Editing a helical minibinder against a Spirochaetota cytidyltransferase-like protein

The binder covers one face of a target helix, together with the neighbouring strand and loops. Nonpolar side chains run through the middle of this surface, and charged and polar ones lie around it. The target is a cytidyltransferase-like domain-containing protein from Spirochaetota, and the sequence used may be a single domain of it.

Target sequence: MKTVLVFGTFDNLHPGHRWFLKKASLYGDRLVAVVSRDAFVQDIKGYTPAQNEVTRITELEFSGLVDTAILADKTIRTYGVIRKIKPDAICLGHDQLSLLNDLQSWLAQSDEISLELYVLPPWKRRKFSSTKRNRVRNKVLDSPGICFR

Starting binder, 92 residues: MSEKKFKKLMKALVKAVAKKNVSLEDFVELVQKFLKVAKKLKPKFSKKFKKLIKKFIRLIIRIFEKDNKGEPDEKDIEELQKVYEKIMKVLS

Here is the predicted structure of the unmutated complex.
Amino acid sequence: MKTVLVFGTFDNLHPGHRWFLKKASLYGDRLVAVVSRDAFVQDIKGYTPAQNEVTRITELEFSGLVDTAILADKTIRTYGVIRKIKPDAICLGHDQLSLLNDLQSWLAQSDEISLELYVLPPWKRRKFSSTKRNRVRNKVLDSPGICFR
Amino acid sequence: MSEKKFKKLMKALVKAVAKKNVSLEDFVELVQKFLKVAKKLKPKFSKKFKKLIKKFIRLIIRIFEKDNKGEPDEKDIEELQKVYEKIMKVLS
């Protein structure tokens, strides 16, 4: 049984979140979401989520898009959740490049951990722009994730 | 059967918000346990009863949050009591 781990705030679940979670679920049999703490979002990203951390976990569980939602580690960059869950794969969104860099550094120091690390393409609702050049955008939405491990 | 555990977890959640000595971690654990048991029982519940269960847990979370902010709301507590009694009546 393959376990996939994802990270996010998942505030007010929207179609982009839903697409990302459905896409990530294709990489394994069980999807676990690590939900950012309110304190992390306030201290690091500079804003307060519309929904508190327990609500975000609960609504994510209600969505049926994940098998389990858990609260992130209290201390950033410790990645205790990875050691506890022992996922076979991690899927990141295209907008999580800081997390990608941080994870790669952490994994380089943790040779005993064997997992695949993927960055998934962005979700773009099919929107017809005033130009027909947006055909390339639709192709990106169907692309598989890029493996970084 | 999981119904006895479901009732026990509902009582624990109500007790947790009534007493202000529950940590965030312990509260999240209780919520997660409740949601797991609720998922197992979901096929047995009517559509209307499922909505009542969702209302119950959303009220629990809202009360916990407001207490942490020092802004308790008696209307939330009154509504919780009504929802709790309705659920327990169905399960009796």
């Amino acid at each position: 049984m393959k376990t996939v781990l994802v990270f996010g705030t998942f505030d007010n679940l929207h179609p982009g979140h839903r697409w990302f979670l459905k896409k990530a679920s294709l990489y394994g049999d069980r999807l676990v979401a690590v939900v950012s703490r309110d304190a992390f979002v306030q201290d690091i990203k500079g804003y307060t989520p519309a929904q508190n951390e327990v609500t975000r976990i609960t609504e994510l569980e209600f969505s049926g898009l994940v098998d389990t939602a858990i609260l992130a580690d209290k201390t950033i960059r410790t990645y205790g959740v990875i050691r506890k869950i022992k996922p076979d794969a991690i899927c990141l969104g295209h907008d999580q490049l800081s997390l990608l860099n941080d994870l790669q550094s952490w994994l380089a120091q943790s040779d005993e951990i064997s997992l695949e690390l993927y960055v998934l393409p962005p979700w773009k609702r099919r929107k017809f722009s005033s130009t027909k050049r947006n055909r390339v955008r639709n192709k990106v939405l169907d692309s598989p994730g890029i493996c970084f491990r | 059967m999981s119904e006895k555990k479901f009732k026990k977890l509902m009582k624990a959640l109500v007790k947790a918000v009534a007493k202000k000595n529950v940590s965030l971690e312990d509260f999240v654990e209780l919520v997660q346990k409740f949601l797991k048991v609720a998922k197992k029982l979901k096929p047995k519940f009517s559509k209307k009863f499922k909505k009542l269960i969702k209302k119950f847990i959303r009220l629990i979370i809202r009360i916990f949050e407001k207490d942490n902010k020092g802004e308790p709301d008696e209307k939330d507590i009154e509504e919780l009591q009504k929802v709790y009694e309705k659920i327990m009546k169905v399960l009796s």

All structures and binding outcomes described here come from computational prediction, not from measurement.

In the starting complex, the binder's second and third helices lie against the target helix that spans Glu53 to Phe62. Binder Leu24 rests on target Glu53, binder Phe27, Val31 and Ile61 gather around target Val54, and binder Leu35, Lys54, Ile57 and Arg58 surround target Phe62. Binder Gln32 hydrogen-bonds to the backbone of target Ala69 in the strand. Each design is compared with the parent sequence, meaning the best one so far, and every edit refers to a binder position.

Design 1. E25R+R58A comes out far behind in the prediction. In the parent sequence, Glu25 on the second helix forms salt bridges with target Arg37 and Lys74, while Arg58 on the third helix pairs with target Glu59 and leans on target Phe62. The variant cannot be placed on the target with confidence, so its contacts are unknown. Arginine at 25 would face positive charges, and alanine at 58 has neither the charge nor the reach for the old contacts. Either could account for the loss, and both edits are dropped.

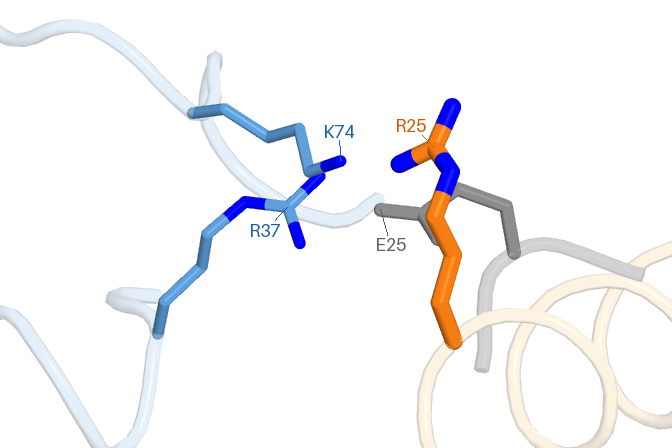
E25R beside target Arg37 and Lys74, with the old side chain in gray, the new one in orange and target residues in blue. Only one of the repeated predictions is pictured each time, with dashes for its possible hydrogen bonds; the text counts only contacts that most of the models share.

Design 2. With D67Q, predicted affinity rises sharply. Binder position 67 is in the third helix, and neither the aspartate nor the glutamine makes a steady contact with the target, so the contacts do not explain the gain. Glutamine generally suits a helix better than aspartate and also removes a negative charge, which suggests an indirect effect through the binder's own structure. This design becomes the parent sequence.

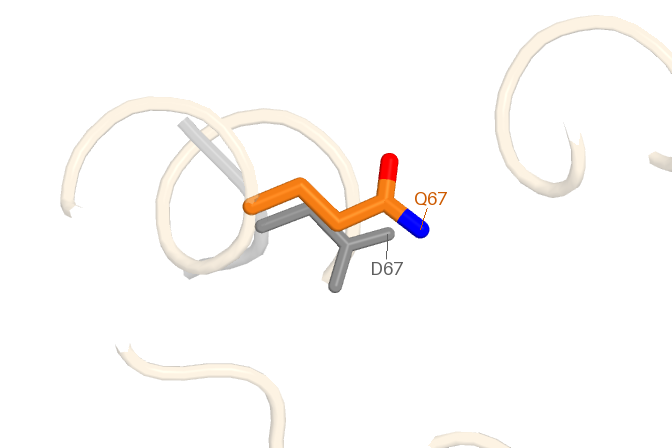
D67Q, with no target residue close enough to be drawn.

Design 3. E25D+E65D is predicted to boost binding. Both edits shorten an acidic side chain by one carbon. Asp25 keeps the salt bridge to target Arg37, whereas Asp65, on the third helix, only grazes target Asn52, to which Glu65 was hydrogen-bonded. Elsewhere, binder Val28 comes to rest against target Ile57. The shorter side chains may let the second helix settle more snugly, although the credit cannot be divided between them. Both are carried forward.

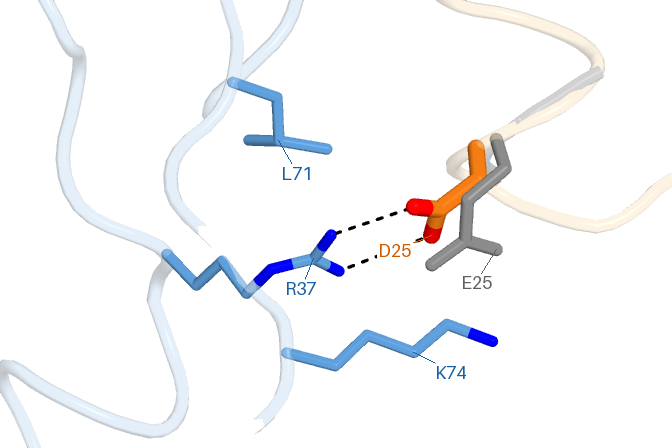
E25D with target Arg37, Leu71 and Lys74.

Design 4. F27M+R58H gives a large predicted loss. Phe27, on the second helix, covers target Val54, but the slimmer, more flexible methionine hardly reaches it. His58 manages a hydrogen bond to target Glu59, in place of the arginine's salt bridge and its contact with target Phe62. Histidine is shorter and mostly uncharged, so it is probably a poor stand-in for a side chain that offers both a hydrocarbon stem and a positive tip. Either edit may be responsible, and the parent sequence stays.

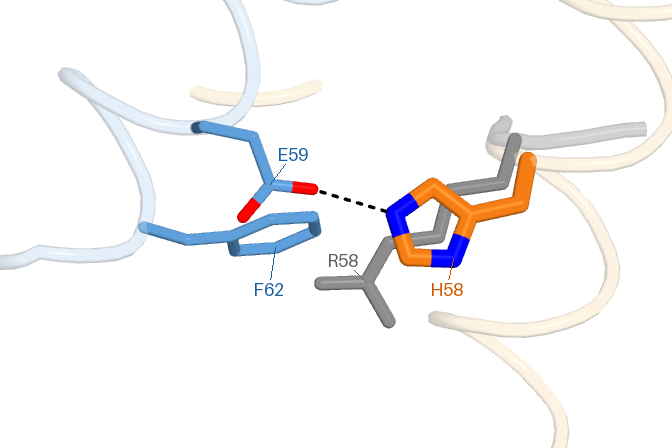
R58H with target Glu59 and Phe62.

Design 5. V28Y is predicted to destabilize the complex considerably. Val28, on the second helix, fits against target Ile57 and Leu71. The tyrosine still touches Leu71 and hydrogen-bonds to its backbone, but leaves Ile57. Nearby, binder Leu24 loses its hold on target Glu53 and Leu71, and binder Asp25 switches from target Arg37 to Lys74. The ring appears too large for this site, displacing the neighbouring part of the helix at a cost that the new hydrogen bond does not repay. Valine is retained.

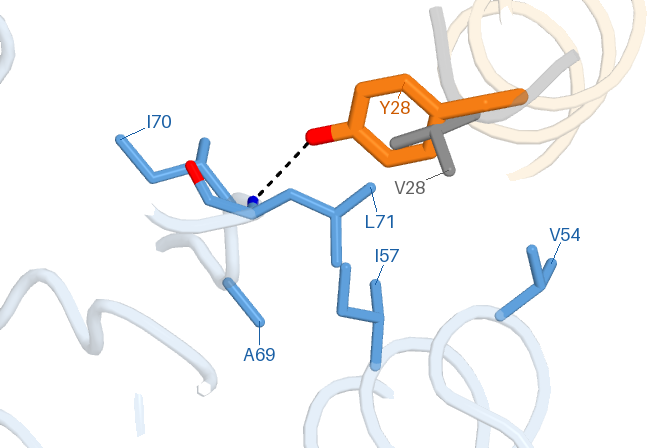
V28Y among target Val54, Ile57, Ala69, Ile70 and Leu71.

Design 6. A18R+E71Q comes out ahead in the prediction. Binder position 18 is in the first helix and position 71 is in a loop, and neither has a steady target contact before or after. Together the edits make the binder more positive, which might suit the acidic residues on the target helix, but the contacts offer no explanation and neither edit is tested alone. Both join the parent sequence.

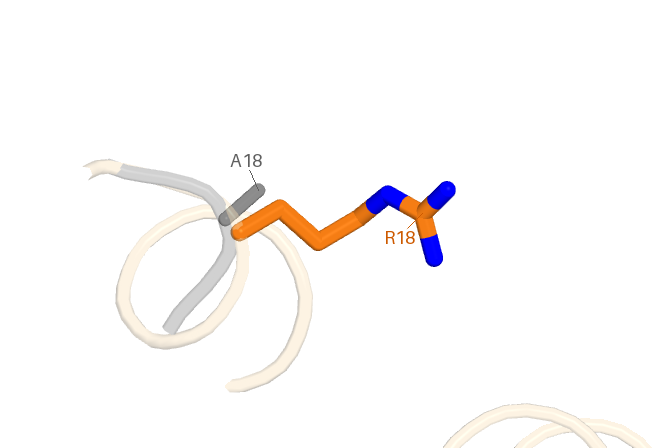
A18R, with no target residue near enough to appear.

Design 7. E78A leaves predicted affinity about the same. The position lies in the binder's fourth helix, where neither glutamate nor alanine engages the target. This edit also removes a negative charge, so a more positive binder is not automatically favored in the prediction. The parent sequence keeps Glu78.

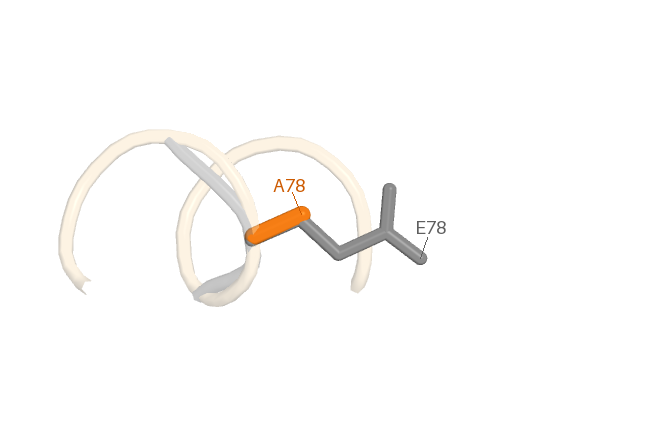
E78A, with no target residue within drawing distance.

Design 8. Predicted affinity falls with L24H+V28Y. Leu24, early in the second helix, lies against target Glu53 and Leu71. The histidine stays on Glu53 and adds a hydrogen bond to it, but gives up Leu71. As in design 5, Tyr28 bonds to the backbone of Leu71 while leaving target Ile57, and binder Asp25 trades target Arg37 for Lys74. Binder Phe27 also comes away from target Val54. The loss is milder than with V28Y alone, so histidine may partly accommodate the tyrosine, though the parent sequence also differs between the two comparisons. Neither edit is kept.

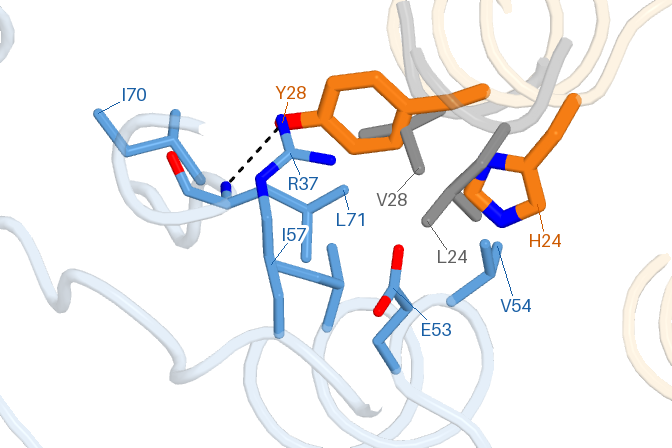
L24H+V28Y with target Arg37, Glu53, Val54, Ile57, Ile70 and Leu71.

Design 9. D65N is predicted to diminish binding. Asp65 only brushes target Asn52, and the asparagine forms a hydrogen bond with it, so the contacts alone would suggest the opposite result. A bond at the edge of an interface competes with water and may be worth little, while the lost charge may matter in some way that is not visible here. Asp65 remains in the parent sequence.

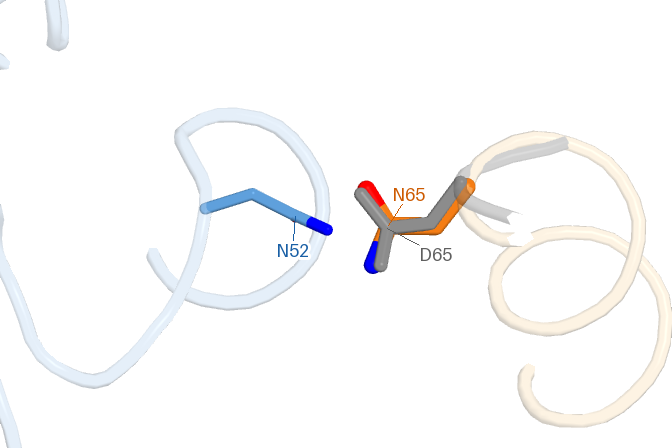
D65N beside target Asn52.

Design 10. K8Q+A38F+M88I yields a predicted gain. Position 8 in the first helix and position 88 in the fourth have no steady target contact in either form. Ala38, on the second helix, has none either, but the phenylalanine reaches target Phe62, adding an aromatic ring to the binder side chains already around it. This extra nonpolar burial is the most visible explanation, although the other two edits could contribute through the binder's fold. All three are carried forward.

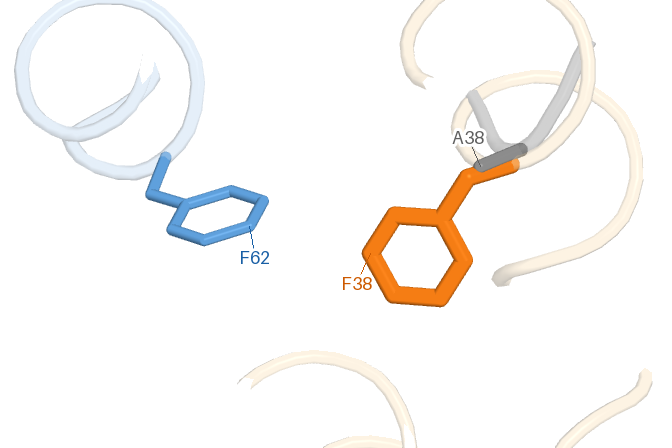
A38F beside target Phe62.

Design 11. I61L comes out behind in the prediction. From the third helix, Ile61 touches target Val54, Thr55 and Thr58. Leucine keeps Val54 and Thr58 but loses Thr55. Binder Val28 picks up target Val54 and binder Asp65 hydrogen-bonds to target Asn52, without making up the difference. Because the two side chains are the same size and similarly hydrophobic, shape is the likely cause: isoleucine branches closer to the backbone and seems to fit this surface better. Ile61 stays.

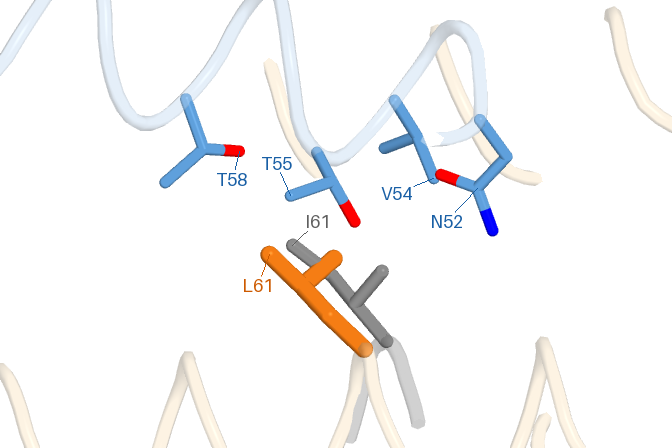
I61L with target Asn52, Val54, Thr55 and Thr58.

Design 12. With F38I+K39Y, predicted affinity drops steeply. In the parent sequence, these adjacent second-helix residues both engage the target: Phe38 sits on target Phe62, and Lys39, which began paired with target Glu61, now hydrogen-bonds to the backbone of target Asp67. Neither replacement makes a steady contact. Isoleucine is probably too short to reach the ring, and tyrosine lacks the flexible chain that brings lysine's amino group to the loop. Their separate costs are unknown, and both edits are discarded.

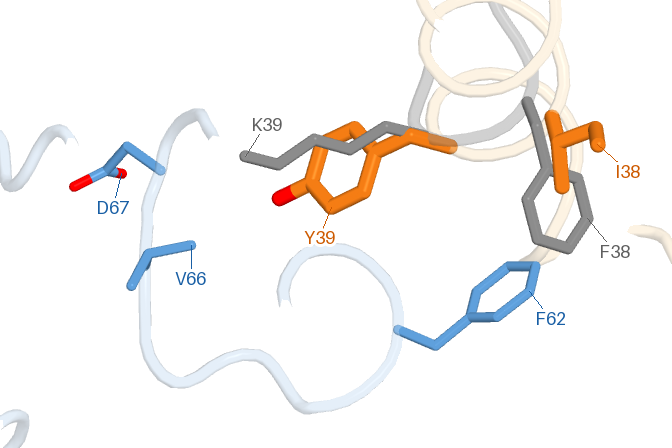
F38I+K39Y with target Phe62, Val66 and Asp67.

Design 13. D25E+L35Q+K54L is predicted to diminish binding severely, and no reliable binding arrangement emerges. In the parent sequence, Asp25 pairs with target Arg37, Leu35 on the second helix nestles among target Thr58, Glu61 and Phe62, and Lys54 on the third helix lies along Phe62. Glutamate at 25 formed the same salt bridge in earlier designs, so it is the least likely cause. A polar amide in the middle of the interface at 35 is a stronger suspect, though the branched leucine at 54 may also fit poorly. The parent sequence is unchanged.

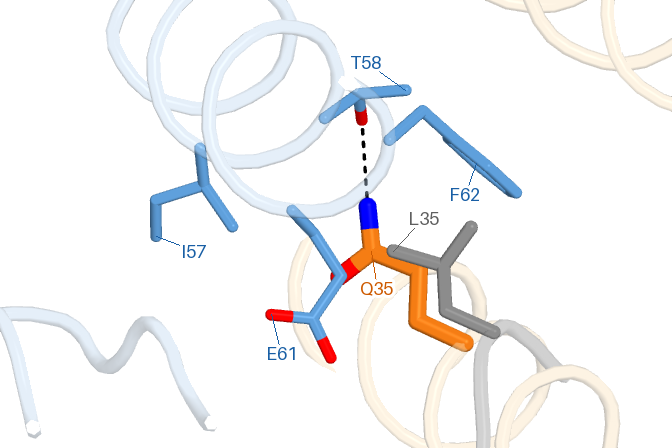
L35Q with target Ile57, Thr58, Glu61 and Phe62.

Design 14. V31S+F38M+K39N falls far behind in the prediction, again without a trustworthy position on the target. All three edits alter the contact face of the second helix. Serine is smaller and more polar than the valine that touches target Val54, methionine lacks the ring that meets target Phe62, and asparagine may be too short for the backbone of target Asp67. These are inferences from the parent's contacts, and no single edit can be blamed. None is kept.

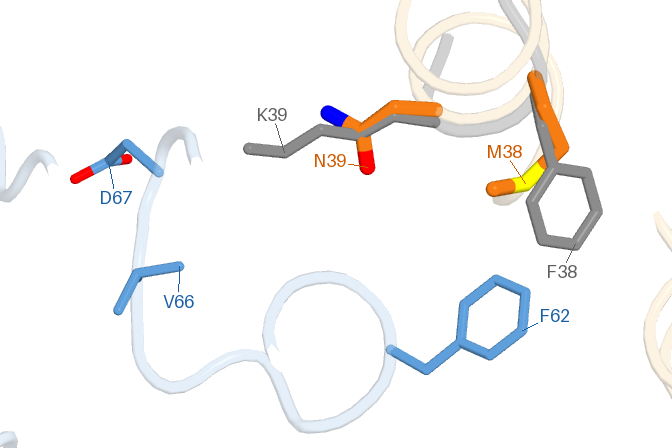
V31S+F38M+K39N laid onto the parent's pose, showing F38M and K39N with target Phe62, Val66 and Asp67.

Design 15. A large predicted loss follows from L35Y. The tyrosine keeps the leucine's contacts with target Thr58, Glu61 and Phe62 and adds a hydrogen bond to Thr58. Binder Gln32 also gains contact with target Ile70, and binder Asp65 bonds to target Asn52. However, binder Phe38 separates from Phe62, and binder Ile61 from target Thr55. The larger ring seems to act as a wedge, keeping its own contacts while pushing other side chains off theirs. Leu35 is retained.

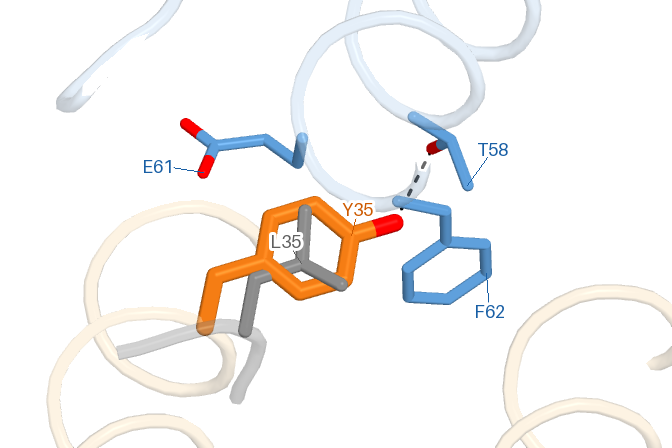
L35Y with target Thr58, Glu61 and Phe62.

Design 16. L24A+F27L+R58N is predicted to destabilize the complex greatly. Ala24 only skims target Glu53 and Val54 and no longer reaches target Leu71. Leu27 still touches Val54, but Asn58 loses the arginine's contacts with both target Glu59 and Phe62. Binder Val31 also leaves Val54, and binder Lys39 lets go of the target Asp67 backbone. New contacts from binder Asp25 to target Lys74 and from binder Val28 to Val54 do not compensate. Shrinking three interface side chains at once probably leaves the surface underfilled, and the parent sequence stands.

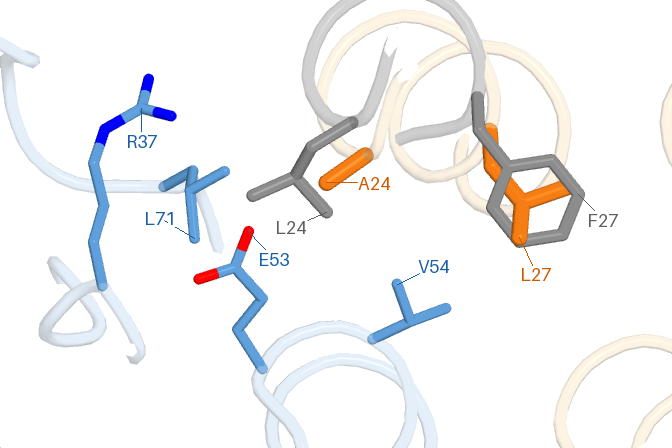
L24A+F27L with target Arg37, Glu53, Val54 and Leu71.

Design 17. Predicted affinity falls a long way with V28A+L35S. Ala28 makes only glancing contact with target Val54, Ile57 and Leu71, and Ser35 keeps target Glu61 but loses Thr58 and Phe62. The interface rearranges: binder Gln32 leaves the target Ala69 backbone for Glu61, binder Lys39 bonds to the backbone of target Val66, and binder Lys36 comes near the like-charged target Arg30. On the third helix, Arg58 loses target Phe62 and Ile61 loses target Thr55. The smaller side chains appear unable to hold the binder in register, though their effects are not separated. Both edits are dropped.

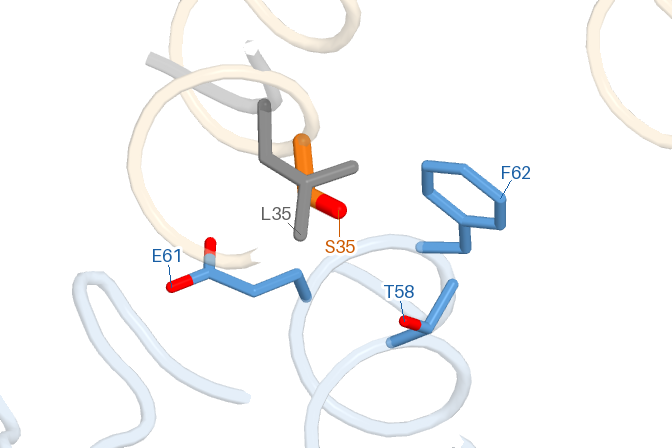
L35S with target Thr58, Glu61 and Phe62.

The best sequence overall is design 10, which carries K8Q+A18R+E25D+A38F+E65D+D67Q+E71Q+M88I. It comes out far ahead of the starting binder in the prediction, and its interface is modelled with confidence.

Final sequence: MSEKKFKQLMKALVKAVRKKNVSLDDFVELVQKFLKVFKKLKPKFSKKFKKLIKKFIRLIIRIFDKQNKGQPDEKDIEELQKVYEKIIKVLS

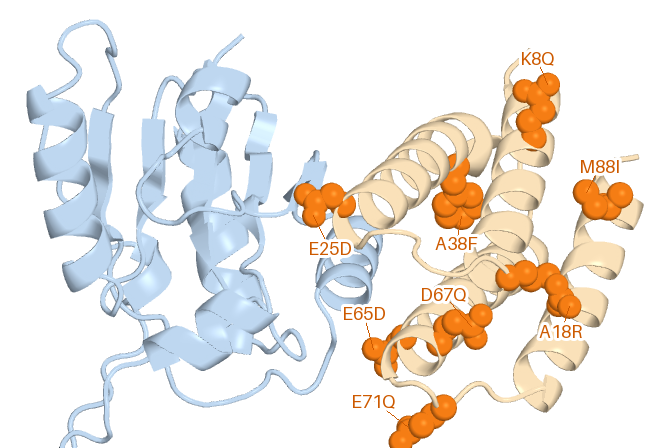
The whole final complex, with the target in pale blue, the binder in pale orange and the side chains that differ from the start as orange spheres.

For this target, the predictions favor a closely fitted nonpolar core supplied by the binder's second and third helices. The clearest preferences, each supported by a single edit, are for compact Val28 against target Ile57 and Leu71, Leu35 among target Thr58, Glu61 and Phe62, and Ile61 across target Val54, Thr55 and Thr58. The favored design also places Leu24 on target Glu53 and Leu71, covers target Val54 with Phe27 and Val31, and surrounds target Phe62 with Phe38, Ile57 and the long stems of Lys54 and Arg58.

Around that core, the predictions favor an acidic residue at binder position 25 facing target Arg37, arginine at 58 facing target Glu59, and aspartate over asparagine at 65. Binder Gln32 and Lys39 provide hydrogen-bond donors long enough to reach the target backbone at Ala69 and Asp67. The evidence for positions 24, 25, 27, 31, 38, 39, 54 and 58 comes from combined edits, and binder Gln32 and Ile57 are never varied. Positions away from the interface also deserve attention, since glutamine at binder position 67 brings a large predicted gain without a steady target contact.

The changes to avoid, according to the predictions, are tyrosine at 28 or 35, combinations that shrink the core side chains or make them polar, and those that remove Arg58. An added hydrogen bond is a poor guide on this surface, especially when it comes at the expense of the surrounding nonpolar fit.